A minibinder for a Bacteroides Arm DNA-binding domain

The target, an Arm DNA-binding domain-containing protein from Bacteroides, possibly one domain of it: MSKVNFVLLRLKQKKQDMITSVKLMLNKSRILNNGSYPLVFQVIHNRRKKLLYTGYRVKEEVFDELEGKIMNGVSSTFTATEVVKMNRELRKMRNRIDTRIRQLER

The starting binder, 74 residues long: SIIEELEARREELFERLEELGYSDLIEKDEDGGILFVVARDEDEEESGEEGKIVNSILDQLSDVRDALRKALNQ

In silico complex, binder last:
Amino acid sequence: MSKVNFVLLRLKQKKQDMITSVKLMLNKSRILNNGSYPLVFQVIHNRRKKLLYTGYRVKEEVFDELEGKIMNGVSSTFTATEVVKMNRELRKMRNRIDTRIRQLER
Amino acid sequence: SIIEELEARREELFERLEELGYSDLIEKDEDGGILFVVARDEDEEESGEEGKIVNSILDQLSDVRDALRKALNQ
């Protein structure tokens, strides 16, 4: 194996190991008494998975997994104002997580 | 007040998590609110007595958040 090929392989692996994903999702392995699920950020960093609990819990039909947010006008549990506030707080949490990850990648 | 009681209970629950090593991401925002997440390895949630204790604390934090939401909407 040439020295050049070895260096390129190491750089490629290091770049892939630094790919980070953050996804807001329901933790469906932990259904709660009222049929809701804990709302968590799944963070994959350096091929390790962490679940960051937000303290929120919602039912599956209220959460939009594609957009990563609580749907307005769907729940009888939350008012429209509460949904706006909850999504705003989740966005703040996401921003802090993103900032923390960028600091770790430096 | 009920809000003050709920906020004090939340702080006690965070302290218990910190003693267990789980709440490194607890931060305050610019309005003095507490922005928190509790980090767990994906595999740790289902194992052992510590896992059950942490699950119970997280459930209680969710209960406090629900109670605060309801109290502040009054």

The site centred on a target strand running from Lys49 to Tyr53 and the loop after it, Thr54 to Arg57. The binder's second strand paired with the target strand through backbone hydrogen bonds. Its second helix lay along the loop and made salt bridges to the target's Arg30, Arg57 and Glu82, while its first strand reached a target helix bearing Lys92 and Arg96. All structures were computed, and every effect on binding is a judgement drawn from how a predictive model rated the interface, with nothing measured. Each design was made from, and compared with, the best one so far, called the baseline.

1. F36P+R40E changed the binder's second strand, where Phe36 had rested on the target's Thr54 and Gly55, and Arg40 had lain against Tyr53 and made a backbone hydrogen bond to Leu51. The pair was predicted to destabilize the complex severely. No reliable binding arrangement emerged. Proline lacks an amide hydrogen and fits strands poorly, but the charge reversal at position 40 may also have contributed.

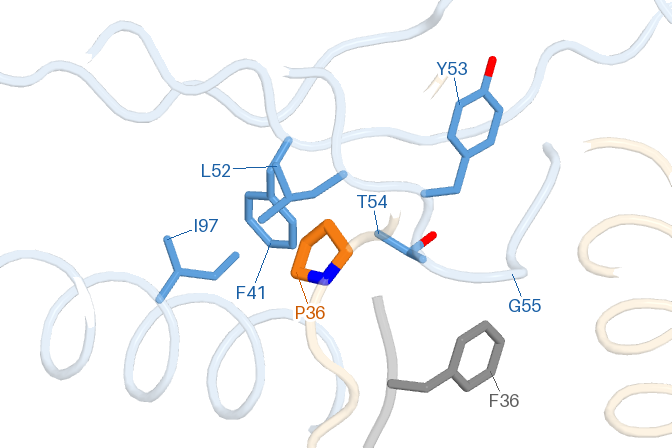
F36P, overlaid on the earlier pose near the target's Tyr53, Thr54 and Gly55, with the old side chain gray, the new one orange and target residues blue. Only one of the repeated predictions is pictured each time, with dashes for its possible hydrogen bonds; only those that persist from model to model count as bonds in the text.

2. S62M replaced a serine in the binder's second helix that hydrogen-bonded to the backbone of the target's Gly55 and touched Arg57. The result was a large predicted loss. The model could not place the binder with confidence. Methionine has no hydroxyl and probably needed more room than the gap between helix and loop allowed.

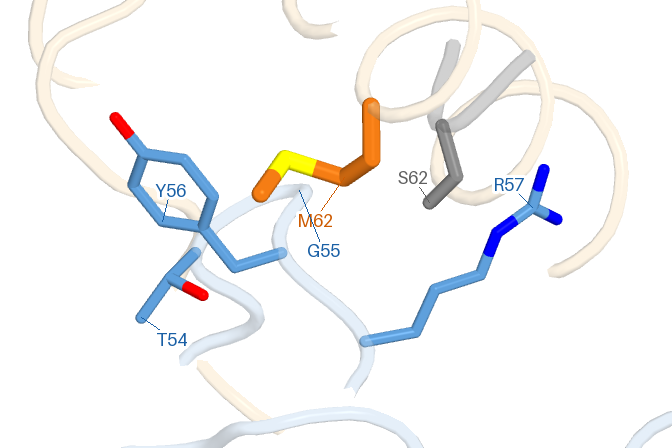
S62M, overlaid on the earlier pose beside the target's Gly55 and Arg57.

3. F36Y+V38I added a hydroxyl to the binder ring lying on the target's Thr54 and Gly55, and enlarged the valine whose backbone bonded to Tyr53. This design was superior by the score and became the baseline. Both positions kept their contacts. Elsewhere, the binder's Leu35 and Val37 gained packing against the target's Glu89 and Thr54 respectively, and its Arg65 formed a salt bridge with Glu89. The strand may have seated more snugly, though neither change could be credited alone.

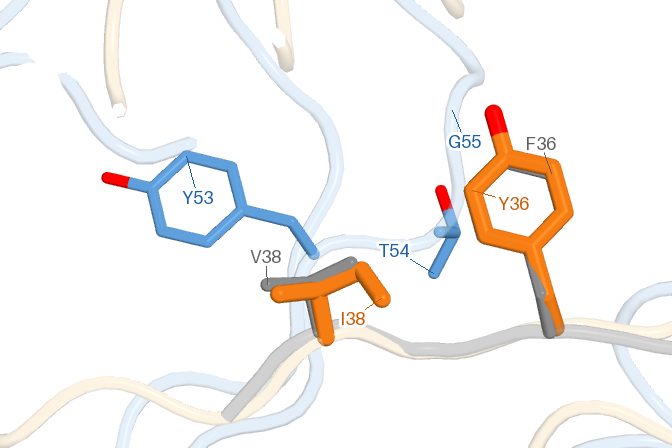
F36Y+V38I with the target's Tyr53, Thr54 and Gly55.

4. I38W put the largest side chain on the binder residue whose backbone paired with the target's Tyr53. It was expected to hurt badly. The backbone bond survived, but the binder's Tyr36 came away from Thr54 and Gly55, and its Leu35 from Glu89. The bulky indole probably disturbed the seating of the neighbouring stretch of strand.

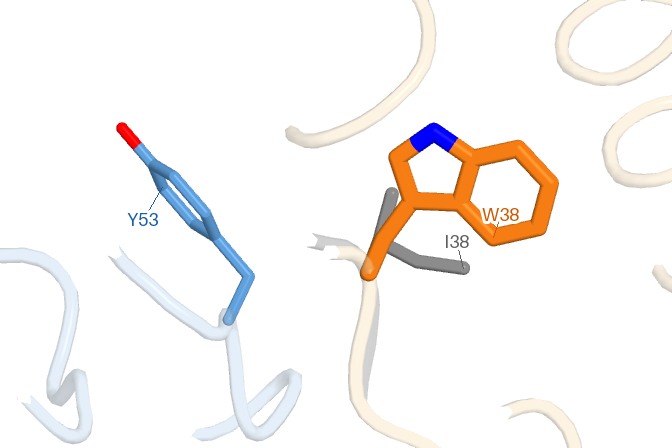
I38W beside the target's Tyr53.

5. R65F removed an arginine from the binder's second helix that had hydrogen-bonded to the target's Thr54 backbone and Tyr56, lain across Gly55 and Tyr56, and paired with Glu89. By the score, the design was far inferior. Phe65 retained only the contact with Gly55, and the binder shifted. Its Tyr36 moved from the target's loop to Leu52, and its Val37 took up a backbone bond with Tyr53. A rigid ring with no hydrogen-bond donor apparently could not hold the helix in place on the loop.

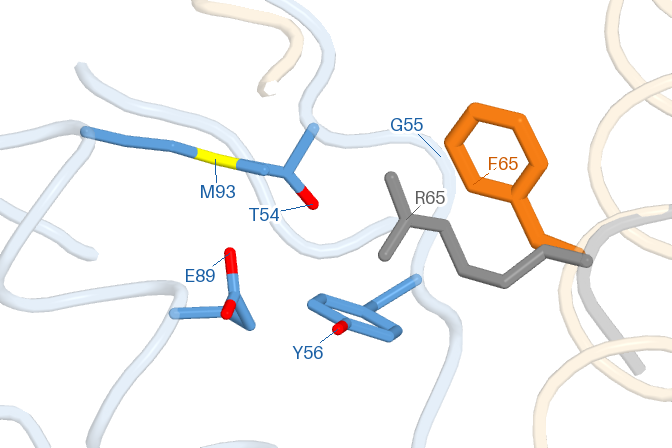
R65F with the target's Thr54, Gly55, Tyr56 and Glu89.

6. E42Q+R65M neutralized two binder residues: loop residue Glu42, which had touched the target's Leu51 and formed a salt bridge with Lys49, and Arg65, with its bonds to Thr54, Tyr56 and Glu89. A predicted loss followed. The binder's Gln42 gave up the salt bridge but hydrogen-bonded to the target's own Gln42 and to the Lys49 backbone. Met65 still covered Gly55 and Tyr56 but made none of arginine's polar bonds. Their absence was a plausible cause, although the two changes were not separated.

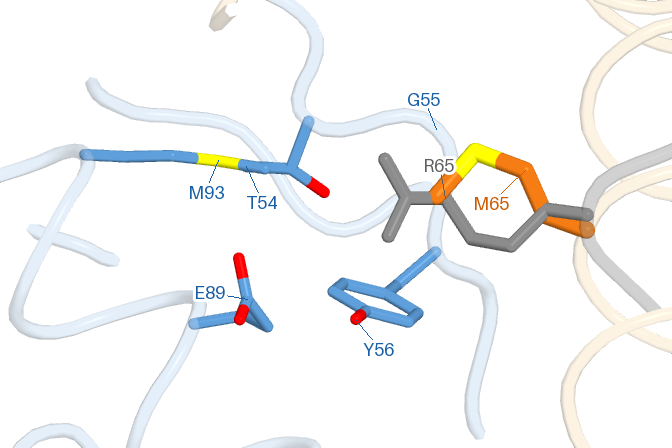
R65M with the target's Thr54, Gly55, Tyr56 and Glu89.

7. Y36N exchanged the binder ring resting on the target's Thr54 and Gly55 for a short amide. The change was predicted to destabilize the complex. Asn36 only grazed Tyr53, Thr54 and Met93, and the salt bridge from the binder's Arg65 to Glu89 disappeared. Glycine leaves the backbone exposed, and a broad, flat ring probably covered that surface better.

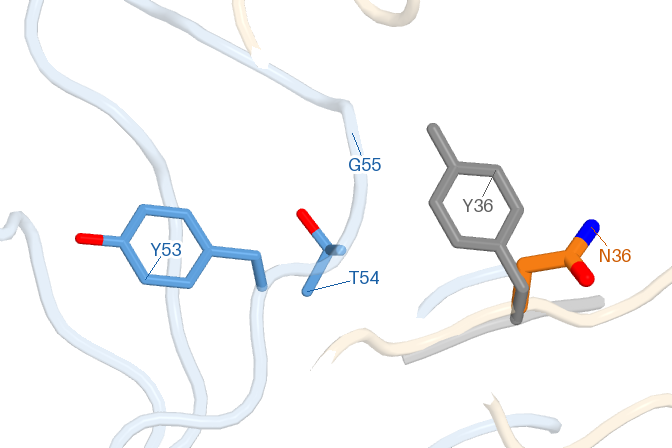
Y36N near the target's Tyr53, Thr54 and Gly55.

8. R65K kept the positive charge at the binder position that bonded to the target's Thr54, Tyr56 and Glu89. It was expected to help, and was carried into the baseline. Lys65 preserved the hydrogen bond to the Thr54 backbone and the packing on Gly55 and Tyr56, without the bonds to Tyr56 and Glu89. Those two thus seemed dispensable, but the contacts did not explain why lysine outperformed arginine.

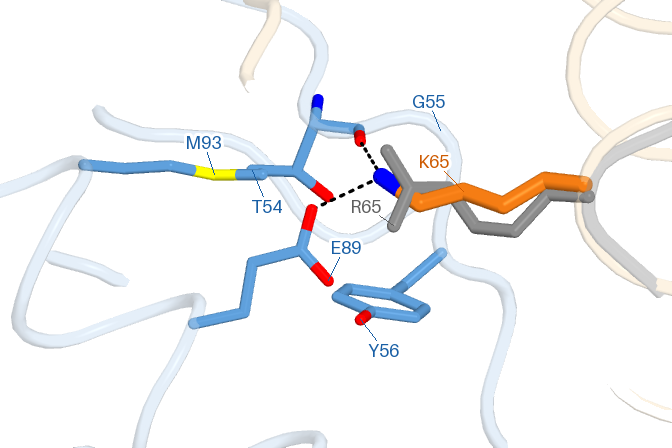
R65K with the target's Thr54, Gly55, Tyr56 and Glu89.

9. E42L+K65L placed leucines at binder position 42, which had touched the target's Lys49 and bonded to its backbone, and at position 65, which had bonded to Thr54 and covered Gly55 and Tyr56. The predicted loss was large. The binder found no dependable pose. Like phenylalanine and methionine, leucine at 65 could not donate a hydrogen bond to Thr54, a likely factor, though Leu42 may have shared the blame.

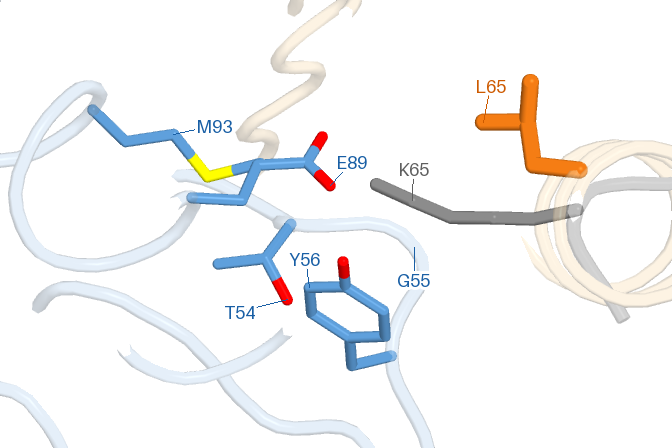
K65L, overlaid on the earlier pose near the target's Thr54, Gly55 and Tyr56.

10. Y36R substituted a long, charged side chain for the binder's tyrosine, which in this baseline lay on the target's Gly55. The design proved inferior by the score. Arg36 made only glancing contact with Tyr53, Thr54 and Met93, and the binder's Leu35 left Glu89. Length alone did not seem to replace an aromatic face.

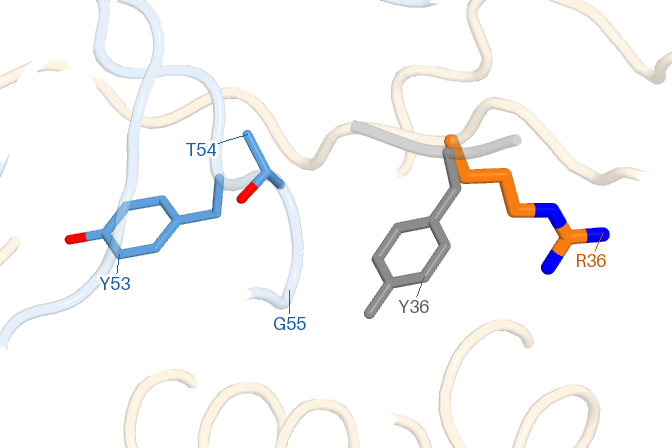
Y36R near the target's Tyr53, Thr54 and Gly55.

11. S62Q offered a longer polar group in place of the binder hydroxyl bonded to the target's Gly55 backbone, next to Arg57. This was predicted to destabilize the complex greatly. Gln62 touched both residues but did not make the hydrogen bond. Its amide probably reached too far for such a close approach.

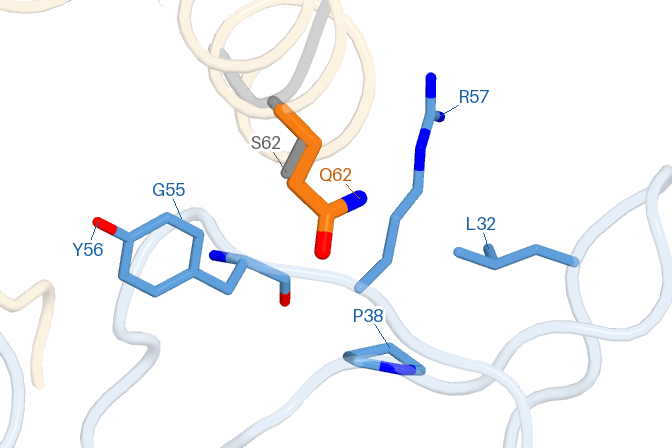
S62Q with the target's Leu32, Gly55, Tyr56 and Arg57.

12. S62N set a shorter amide at the same binder position, where serine bonded to the target's Gly55 and met Arg57. It was expected to hurt considerably. Asn62 kept only the contact with Arg57. All three replacements were larger than serine and fared poorly, suggesting that this spot needed both small size and a precisely placed donor.

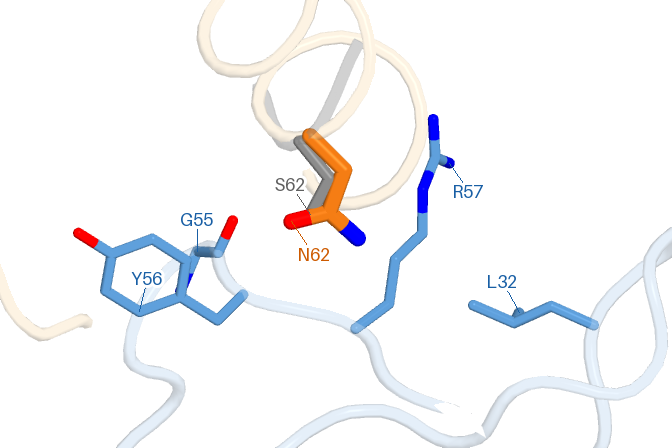
S62N with the target's Leu32, Gly55, Tyr56 and Arg57.

13. Y36Q+I38L altered the binder's ring over the target's Gly55 and the isoleucine paired with Tyr53. Together they scored as far inferior. Both new residues merely brushed the target, the backbone bond at position 38 was gone, and the binder's Ala39 lost contact with Leu52. Removing the ring probably mattered. So might the loss of beta branching, which favors strands and which valine and isoleucine have but leucine and tryptophan lack.

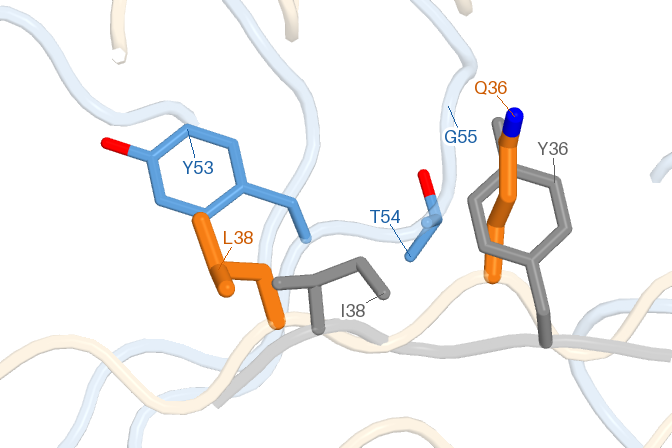
Y36Q+I38L near the target's Tyr53, Thr54 and Gly55.

14. E27F replaced a glutamate in the binder's first strand that lay against the target's Arg96 and formed a salt bridge with it. The change was predicted to stabilize the complex, and it joined the baseline. Phe27 spread across Lys92, Met93 and Arg96. The binder also gained packing from Leu25 to Ile97 and from Val37 to Phe41, and a salt bridge from Glu30 to Lys92. Methionine and the aliphatic stems of lysine and arginine can form a nonpolar patch, and covering it probably outweighed one lost ion pair.

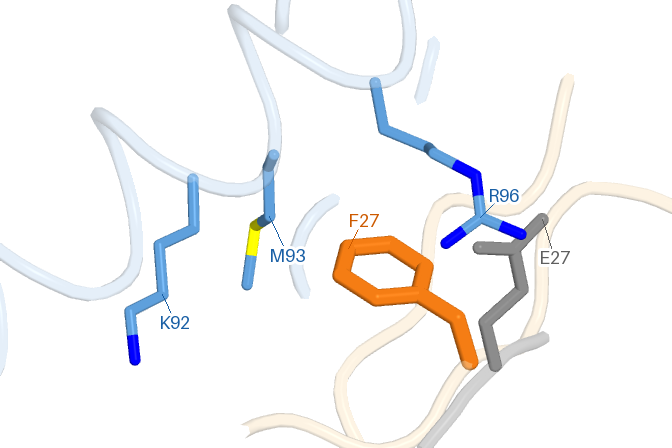
E27F with the target's Lys92, Met93 and Arg96.

15. Y36I tested an aliphatic side chain in place of the binder ring on the target's Thr54 and Gly55. It brought a large predicted loss. Ile36 scarcely reached Leu52 and Tyr53, and the binder shifted. Its Asp31 gained a salt bridge with Lys92, but Leu25 lost Ile97 and Phe27 lost Met93. Position 36 appeared to need a flat ring, beyond simple hydrophobicity.

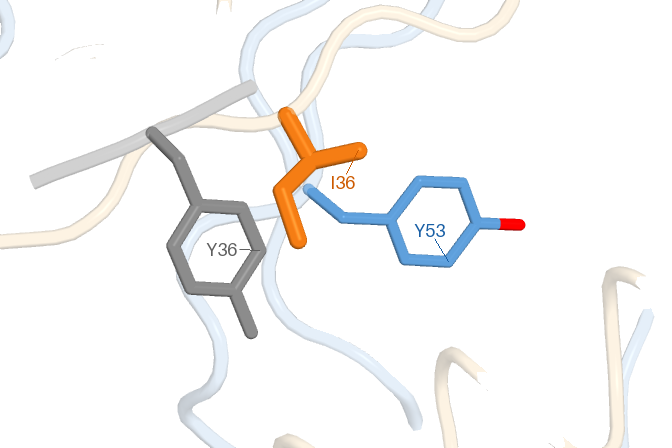
Y36I near the target's Tyr53, with the old binder overlaid on the new pose.

16. L25E+D29R changed the binder's first strand, where Leu25 had packed against the target's Arg96 and Ile97, and Asp29 had paired with Lys92 while sitting near the like-charged Glu89. The design was inferior by the score. Neither new residue held a lasting contact, and the binder moved. Its Phe27 left Met93 and Arg96, while its Asp24 found Lys50. Either the charge placed by Ile97 or the positive charge brought toward Lys92 could have unsettled this edge.

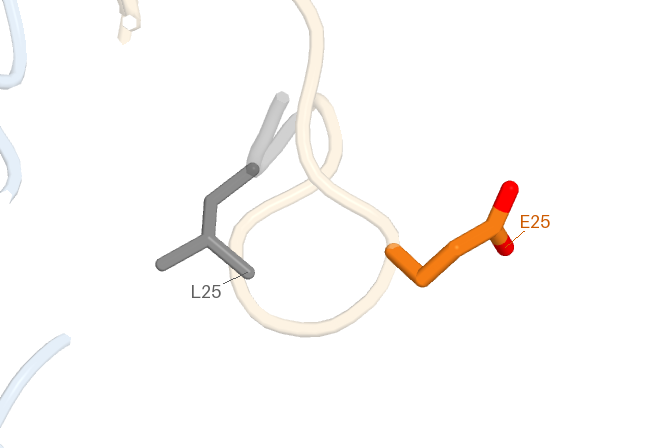
L25E, with the old binder overlaid on the new pose and no target residue near enough to draw.

Design 14 was the best overall. It carried E27F+F36Y+V38I+R65K, was far superior to the start by the score, and had a confidently predicted interface.

Its sequence: SIIEELEARREELFERLEELGYSDLIFKDEDGGILYVIARDEDEEESGEEGKIVNSILDQLSDVKDALRKALNQ

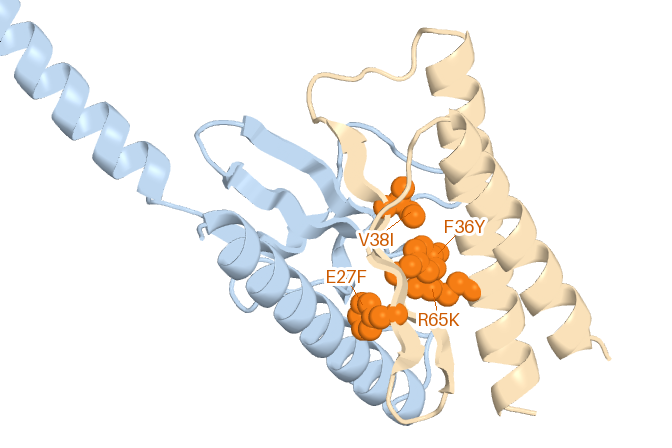
The whole final complex, with the target pale blue, the binder pale orange and side chains that differ from the start as orange spheres.

The predictions favored a binder that paired its second strand with the target's through positions 38, 40 and 42, with a beta-branched residue at 38. Over the target's Thr54 to Tyr56 loop they favored an aromatic ring at binder position 36, serine at 62, and a long, positively charged donor at 65, preferably lysine. Against the target's helix, they favored phenylalanine at 27 within a nonpolar cluster with the binder's Leu25, Leu35 and Val37. Salt bridges to the target's Arg30, Lys50, Arg57, Glu82, Arg88 and Lys92 surrounded this core, though they were not tested individually. The changes to avoid, by these predictions, were non-aromatic residues at 36, tryptophan at 38, larger side chains at 62, nonpolar ones at 65, and glutamate at 25 combined with arginine at 29.